# Reshaping a minibinder against a DUF3006 protein

The target was a DUF3006 family protein from Halocatena, or possibly one domain of it.

Target sequence: MTEYRVSFDAIEDEVAKLILYKDGEFQEHLRYRIEELPDGAERNHLGGDFRPEFDDEGTITALHYDEELSERKREEAKEGVKRFKEKLEDS

Starting binder: GKLSEKEIEAIMEAIREFFKYNGGYLERKDVEALIAIVAEVYKVSKKQAREIIIKIAAENFPAYIEYFQ

Predicted structure:
């Protein structure tokens, strides 16, 4: 079963920079002007994670903010960062 | 310099490992965290740590280069 996740990575010059993942792997950079974000995404969701909705042409029509997914990804990132530090300290 | 070849290799190996477990990408918030750690562990400035991490990421993960420019 194919699963998609979109991460809201950054805002630069009023452009939202998001990342699309397919089955947990990097797929594509996505860029939207803040005022043109797909339905469901807002500036204050920066750093959060979404489930995308697609039309028949493969275009994202909505981004559904997922609080549990966002929390899980934050915890995974913290664990990854901790391992990074430990690896450097052991080197 | 302040970082030896051995230390730079350690950073590179650690970034590759992080990248592998992170879906083949290094997000902005994770880059910032890794910068802070490199600066802390090796006692270099955040500016210096950033330059090293961005260079390593660009050399090993080309899709990444334009995102941070």
């Amino acid at each position: 079963m194919t699963e998609y996740r979109v991460s809201f990575d950054a805002i630069e010059d009023e452009v939202a920079k998001l990342i699309l993942y397919k089955d947990g792997e990097f797929q594509e950079h996505l860029r939207y002007r803040i005022e043109e974000l797909p339905d469901g995404a807002e500036r204050n969701h920066l750093g959060g994670d979404f489930r995308p909705e697609f039309d028949d042409e493969g275009t994202i029509t909505a981004l559904h903010y997922d609080e549990e997914l966002s929390e899980r990804k934050r915890e995974e990132a913290k664990e990854g960062v901790k391992r990074f530090k430990e690896k450097l300290e052991d080197s | 310099g302040k970082l030896s070849e051995k230390e730079i290799e350690a950073i590179m190996e650690a970034i590759r490992e992080f990248f592998k477990y992170n879906g083949g990408y290094l997000e902005r918030k994770d880059v910032e965290a890794l910068i802070a750690i490199v600066a802390e562990v090796y006692k270099v400035s955040k500016k210096q740590a950033r330059e090293i991490i961005i260079k390593i990421a660009a050399e090993n993960f080309p899709a990444y280069i334009e995102y941070f420019q």

Every structure and effect here came from a prediction of how well the two proteins fit together, and nothing was measured.

## A10Y and V38M

Binder A10, on helix 1, grazed target L88 and S91, while V38, on helix 2, rested on target F84. With tyrosine and methionine swapped in, the design ended up a far weaker predicted binder.

Y10 packed against target K87, L88 and S91 and hydrogen-bonded to the K87 backbone, and M38 stayed on F84. But binder A14 lost target L88, so the extra bulk may have disturbed the fit.

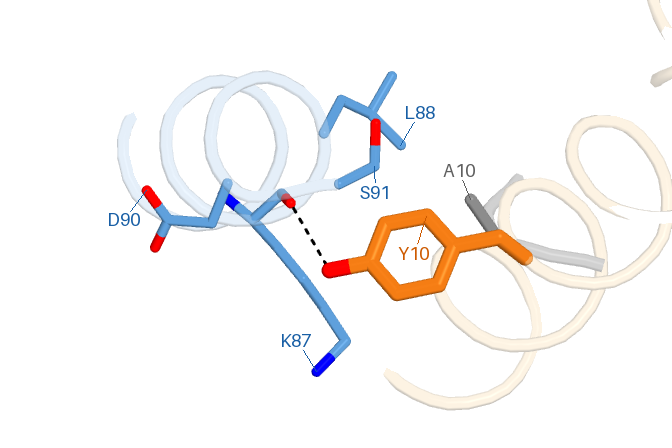
Binder A10Y, with the old side chain gray, the new one orange, and target K87, L88, D90 and S91 blue. Throughout, dashed lines are the polar contacts of just the one model drawn; the text counts only contacts that most of the models share.

## A10Y and A33F

The same tyrosine came paired with A33F, where the binder's alanine lay against target V81. The model's verdict was severely impaired binding.

No reliable pose emerged. A ring at position 33 may have crowded the target helix, although A10Y remained a suspect too.

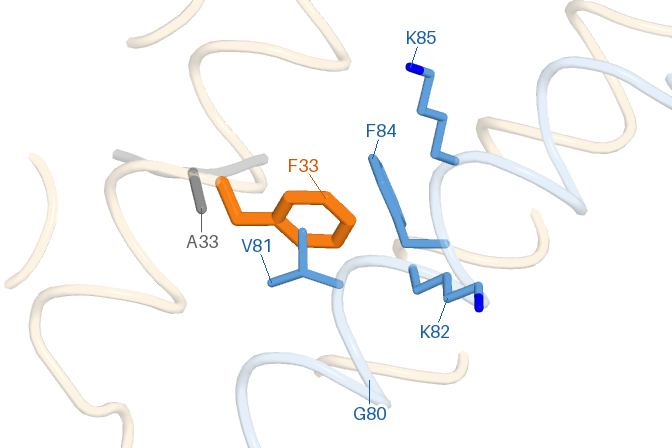
Binder A33F, laid onto the baseline pose, near target G80, V81, F84 and K85.

## E17D, L34F, I52V and Y67A

Binder E17 packed and formed a salt bridge with target K87, and L34 touched target F84. I52 had no lasting partner, while Y67 brushed target D9, K17 and H29. Against the baseline, the predicted outcome was a loss.

The shorter D17 kept the salt bridge but gave up the packing. F34 still met F84, yet binder I15 no longer did. Either lost contact could have mattered.

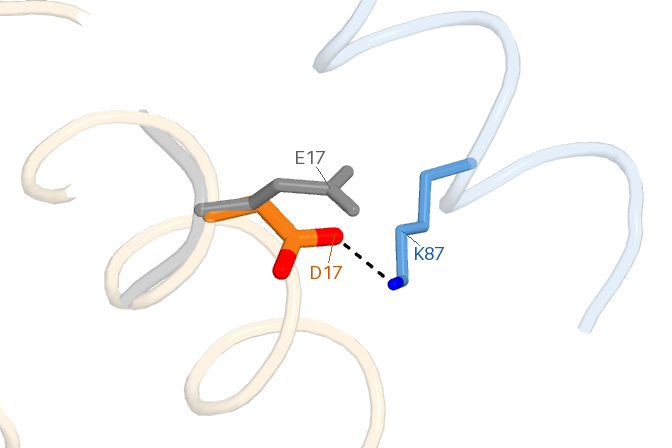
Binder E17D beside target K87.

## A10T and L34M

Here threonine replaced binder A10, at the fringe of target L88 and S91, and methionine replaced L34, on target F84. These swaps made a stronger predicted binder, and both entered the baseline.

T10 settled against L88 and S91, M34 held F84, and binder Y21 and V41 picked up target R83 and K85, respectively. Perhaps threonine filled a small gap while flexible methionine adapted to the ring.

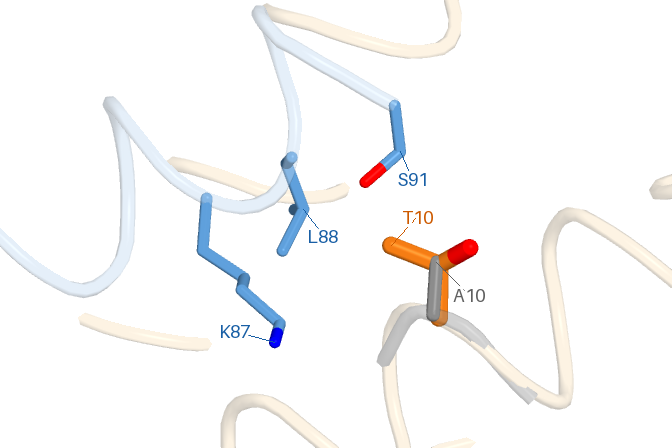
Binder A10T with target K87, L88 and S91.

## E27D and I37F

Binder E27, in the loop after helix 1, hydrogen-bonded to target S7 and Y21 and sat near the like-charged target D9. Binder I37 nestled among target V81, F84 and K85. Modelled binding was badly impaired.

The variant could not be placed with confidence. Phenylalanine may have been too large for that niche, or aspartate too short for those hydrogen bonds.

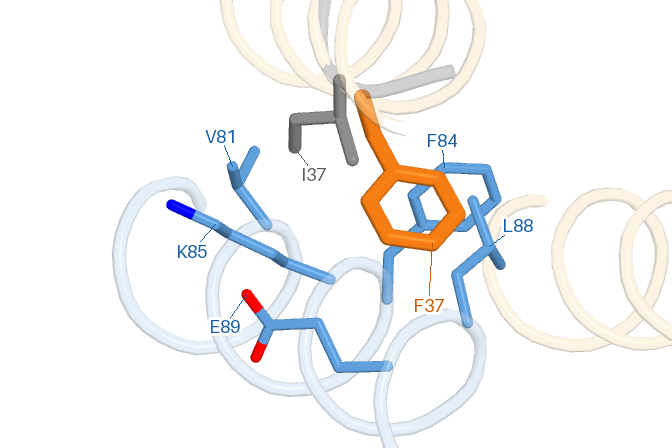
Binder I37F, overlaid on the baseline pose, among target V81, F84, K85 and L88.

## E66F and Y67F

In the binder's tail, E66 formed a salt bridge with target R31, and Y67 leaned on target K17 and H29. With two phenylalanines there, the computed outcome was a wash, and the baseline stood.

Only glancing contacts remained, F66 with H29 and F67 with target D9, which suggested the original tail contacts were dispensable.

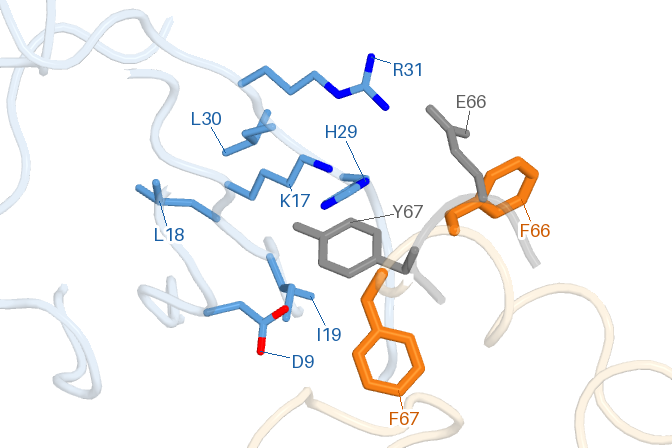
Binder E66F and Y67F near target D9, K17, H29 and R31.

## Y25W and E27K

Binder loop residue Y25 lay across target I19, Y21, F26 and H29, hydrogen-bonding to the histidine, while E27 bonded to target S7 and Y21. Swapping in tryptophan and lysine left a weaker predicted binder.

W25 kept most of the packing but not the hydrogen bond. K27 lost the bond to target Y21 and approached the positive target R5. Missing bonds and charge repulsion were both plausible costs.

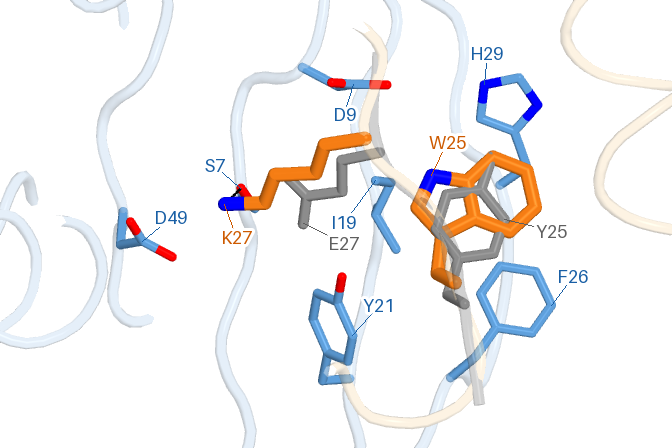
Binder Y25W and E27K with target S7, D9, I19, Y21, F26 and H29.

## G23K, G24Y, E27W and V41L

Binder G23 made a backbone-to-backbone hydrogen bond with target F26, and its neighbor G24 skimmed target E25 and F26. E27 bonded to target S7 and Y21, and V41 touched target K85, L88 and E89. The prediction was greatly impaired binding.

The pose shifted, with W27 against target G47. The F26 bond vanished and binder Y25 left target I19 and F26, so the loop probably could not absorb that much bulk.

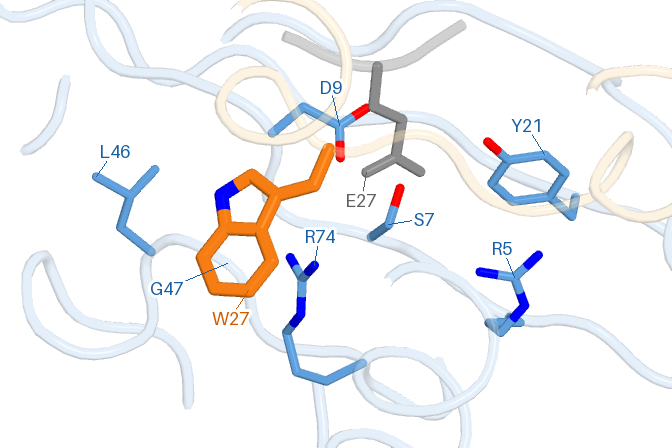
Binder E27W with target R5, S7, D9, Y21 and G47.

## A14I and G23T

Binder A14 faced target F84 and K87, and G23 held the backbone of target F26. Relative to the baseline, these two branched replacements brought a large predicted loss.

I14 reached target L88, but binder T10 lost it, and T23 gave up the backbone bond. Glycine adopts backbone angles that other residues resist, which this loop may have needed.

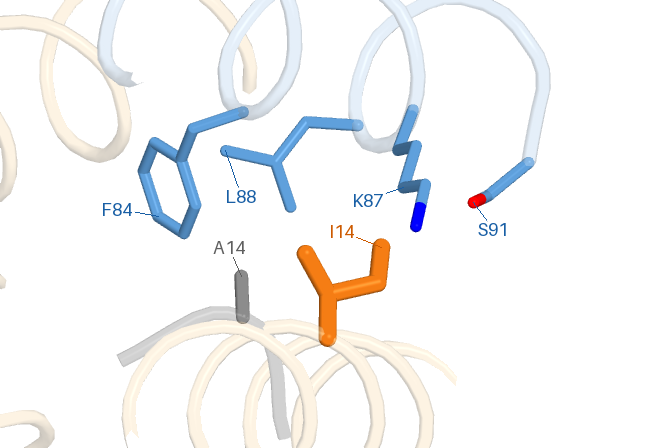
Binder A14I facing target F84, K87, L88 and S91.

## N22T, E27I, E40L and V41I

Binder N22 lightly touched target Y21, to which E27 hydrogen-bonded. E40 paired with target K85, and V41 met target K85, L88 and E89. With all four swapped, the binder came out far weaker in the prediction.

I27 offered no side-chain hydrogen bonds and L40 no salt bridge. Binder G23 and Y25, though unchanged, both let go of target F26, suggesting a dislodged loop.

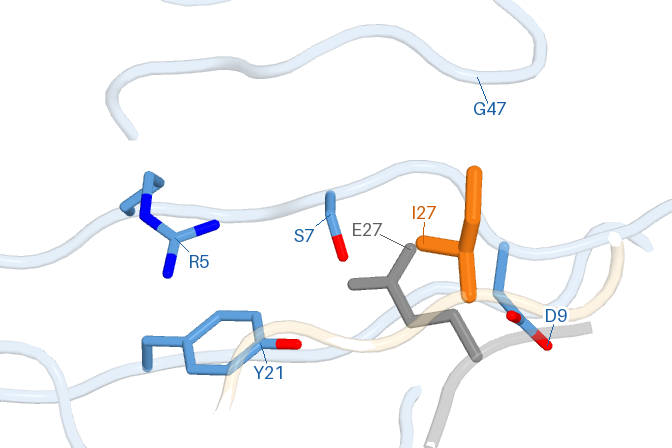
Binder E27I near target R5, S7, D9 and Y21.

## N22I, A33L, M34F and Y67L

Binder N22 grazed target Y21, A33 and M34 sat on target V81 and F84, and Y67 rested on target K17 and H29. The model returned sharply impaired binding.

L33 and F34 kept their partners, I22 found target E76, and L67 came away. Binder G23 again lost its bond to target F26, possibly because the larger side chains altered the binder's seating.

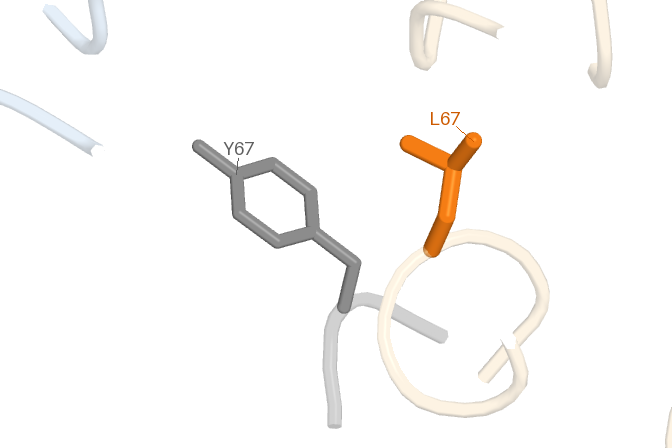
Binder Y67L, with the old binder laid onto the new pose and no target residue near enough to draw.

## E27P, V41I, A63G and E66S

Binder E27 bonded to target S7 and Y21 beside target D9, and V41 touched target K85, L88 and E89. In the tail, A63 brushed target H29 and E66 paired with target R31. The predicted outcome was a gain, and all four swaps joined the baseline.

P27 packed against target I19, S66 hydrogen-bonded to D9, I41 kept L88 and E89, and G63 stayed peripheral. Binder N22 also bonded to target Y21. Proline may have steadied the loop while removing a repulsive charge, but no swap was tested alone.

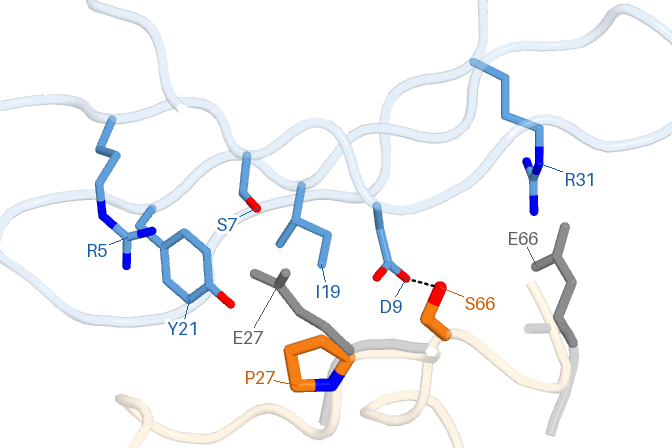
Binder E27P and E66S with target S7, D9, I19, Y21 and R31.

## I15V, A33Q, I41V and G63A

Binder I15 touched target F84, A33 target V81, and I41 target L88 and E89, while G63 skimmed target F26 and H29. These swaps, two of them reversions, gave a weaker predicted binder.

V15 and Q33 kept their partners, and V41 even regained target K85. The contacts did not explain the decline.

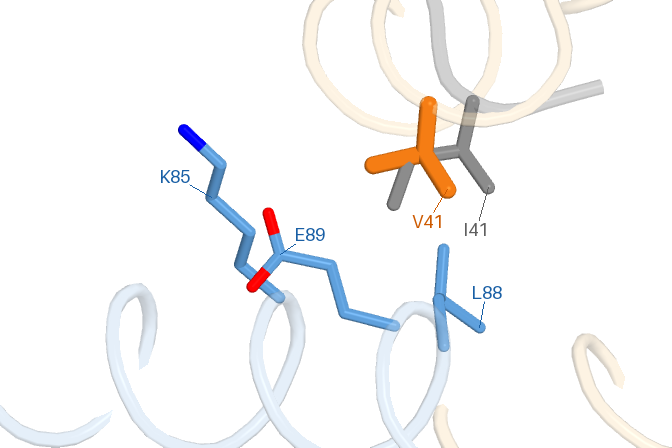
Binder I41V beside target K85, L88 and E89.

## I11Q, E17A, I37F and V38L

Binder I11 lay at the edge of target F84 and L88, and E17 paired with target K87. I37 and V38 both pressed on F84. Computed binding was heavily impaired.

There was no trustworthy pose, just as with the earlier I37F variant. That pointed toward crowding at position 37, though removing the salt bridge could also have hurt.

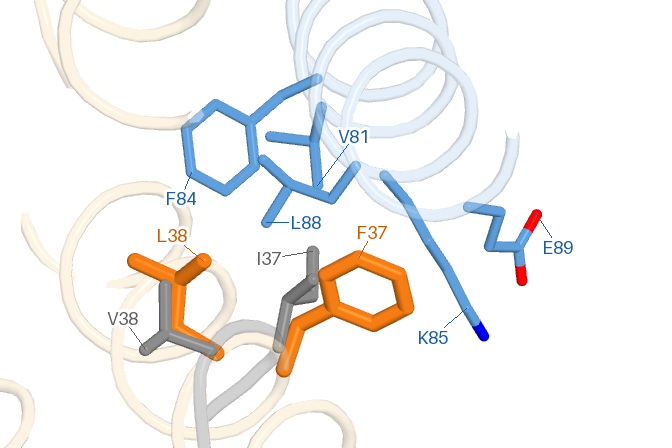
Binder I37F and V38L, superimposed on the baseline pose, near target V81, F84, K85 and L88.

## Y21E, G24W, K29N and E40Q

Binder Y21 covered target E76 and G80 and bonded to the E76 backbone. Binder G24 grazed target F26, K29 grazed target D9 and A77, and E40 paired with target K85. Compared with the baseline, the result was a steep predicted loss.

E21 formed a salt bridge with target R83 and W24 met target E25, while Q40 scarcely reached K85. The new contacts apparently did not replace the tyrosine's packing and the old salt bridge.

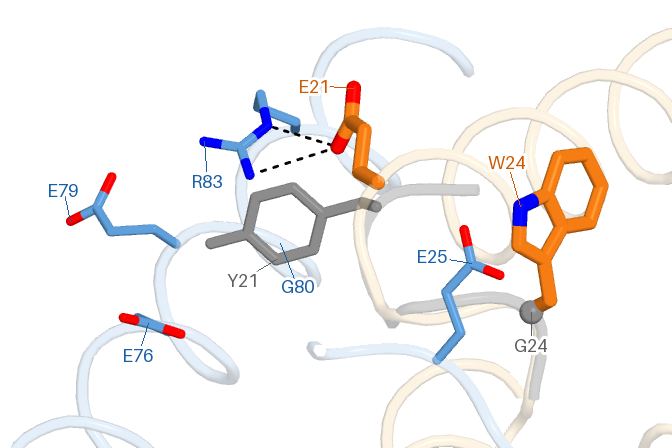
Binder Y21E and G24W with target E25, E76, G80 and R83.

## I11A, E17F, K29H and M34R

Binder I11 was just within reach of target F84 and L88, as K29 was of target D9 and A77. E17 paired with target K87, and M34 lay on F84. After these swaps, the binder was expected to be far weaker.

No dependable pose was found. Putting a charged arginine into the hydrophobic cluster around F84 was one likely cause.

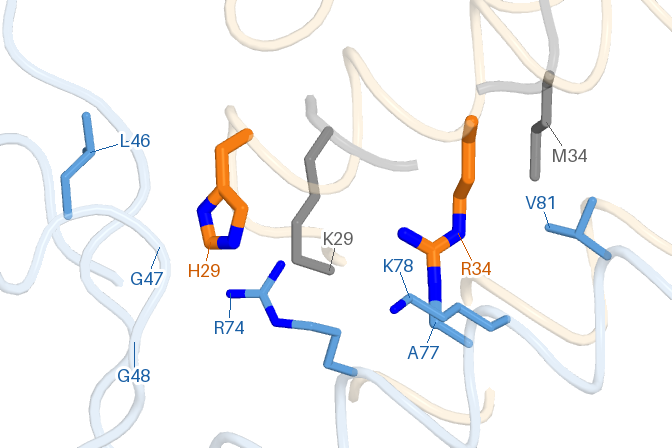
Binder K29H and M34R with target G47, R74, A77, K78 and V81.

## A14G and Y25F

Binder A14 packed against target F84 and K87, and Y25 hydrogen-bonded to target H29. Trimming both impaired binding in the model.

F25 kept the ring's packing without the hydrogen bond. G14 hardly reached its partners, and binder I15 lost F84. The missing hydroxyl, the missing methyl or a less stable helix could each have contributed.

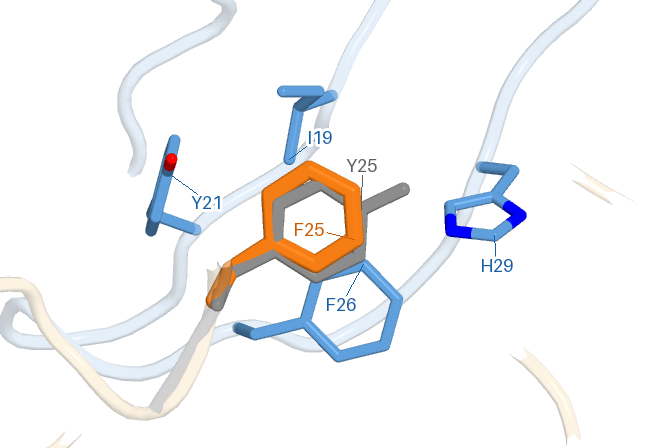
Binder Y25F against target I19, Y21, F26 and H29.

## The design with A10T, E27P, L34M, V41I, A63G and E66S

The best predicted binder overall was: GKLSEKEIETIMEAIREFFKYNGGYLPRKDVEAMIAIVAEIYKVSKKQAREIIIKIAAENFPGYISYFQ

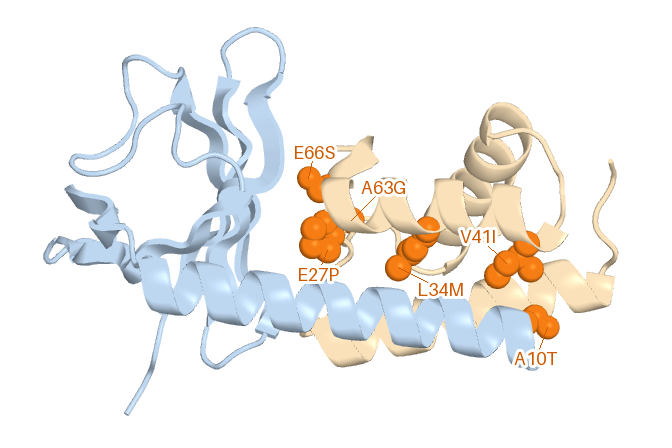
The final complex, with the target pale blue, the binder pale orange, and side chains that differ from the start as orange spheres.

So what did this target want? Swaps always came in groups, so lessons about single positions remained inferences.

Along the target helix, the predictions favored small to medium hydrophobic side chains: binder A14, I15, M34, I37 and V38 around target F84, A33 on target V81, and I41, along with the compact T10, on target L88. Binder E17 and E40 matched target K87 and K85, and binder Y21 covered target E76 and G80.

On the target strands, they favored binder G23 for its backbone bond to target F26, Y25 for packing and a bond to target H29, and P27 against target I19. Binder R28, never varied, paired with target E12, and a small polar S66 reached target D9.

The predictions argued against aromatic rings at binder positions 10, 33, 34 and 37, a charge at 34, and replacing the loop glycines at 23 and 24.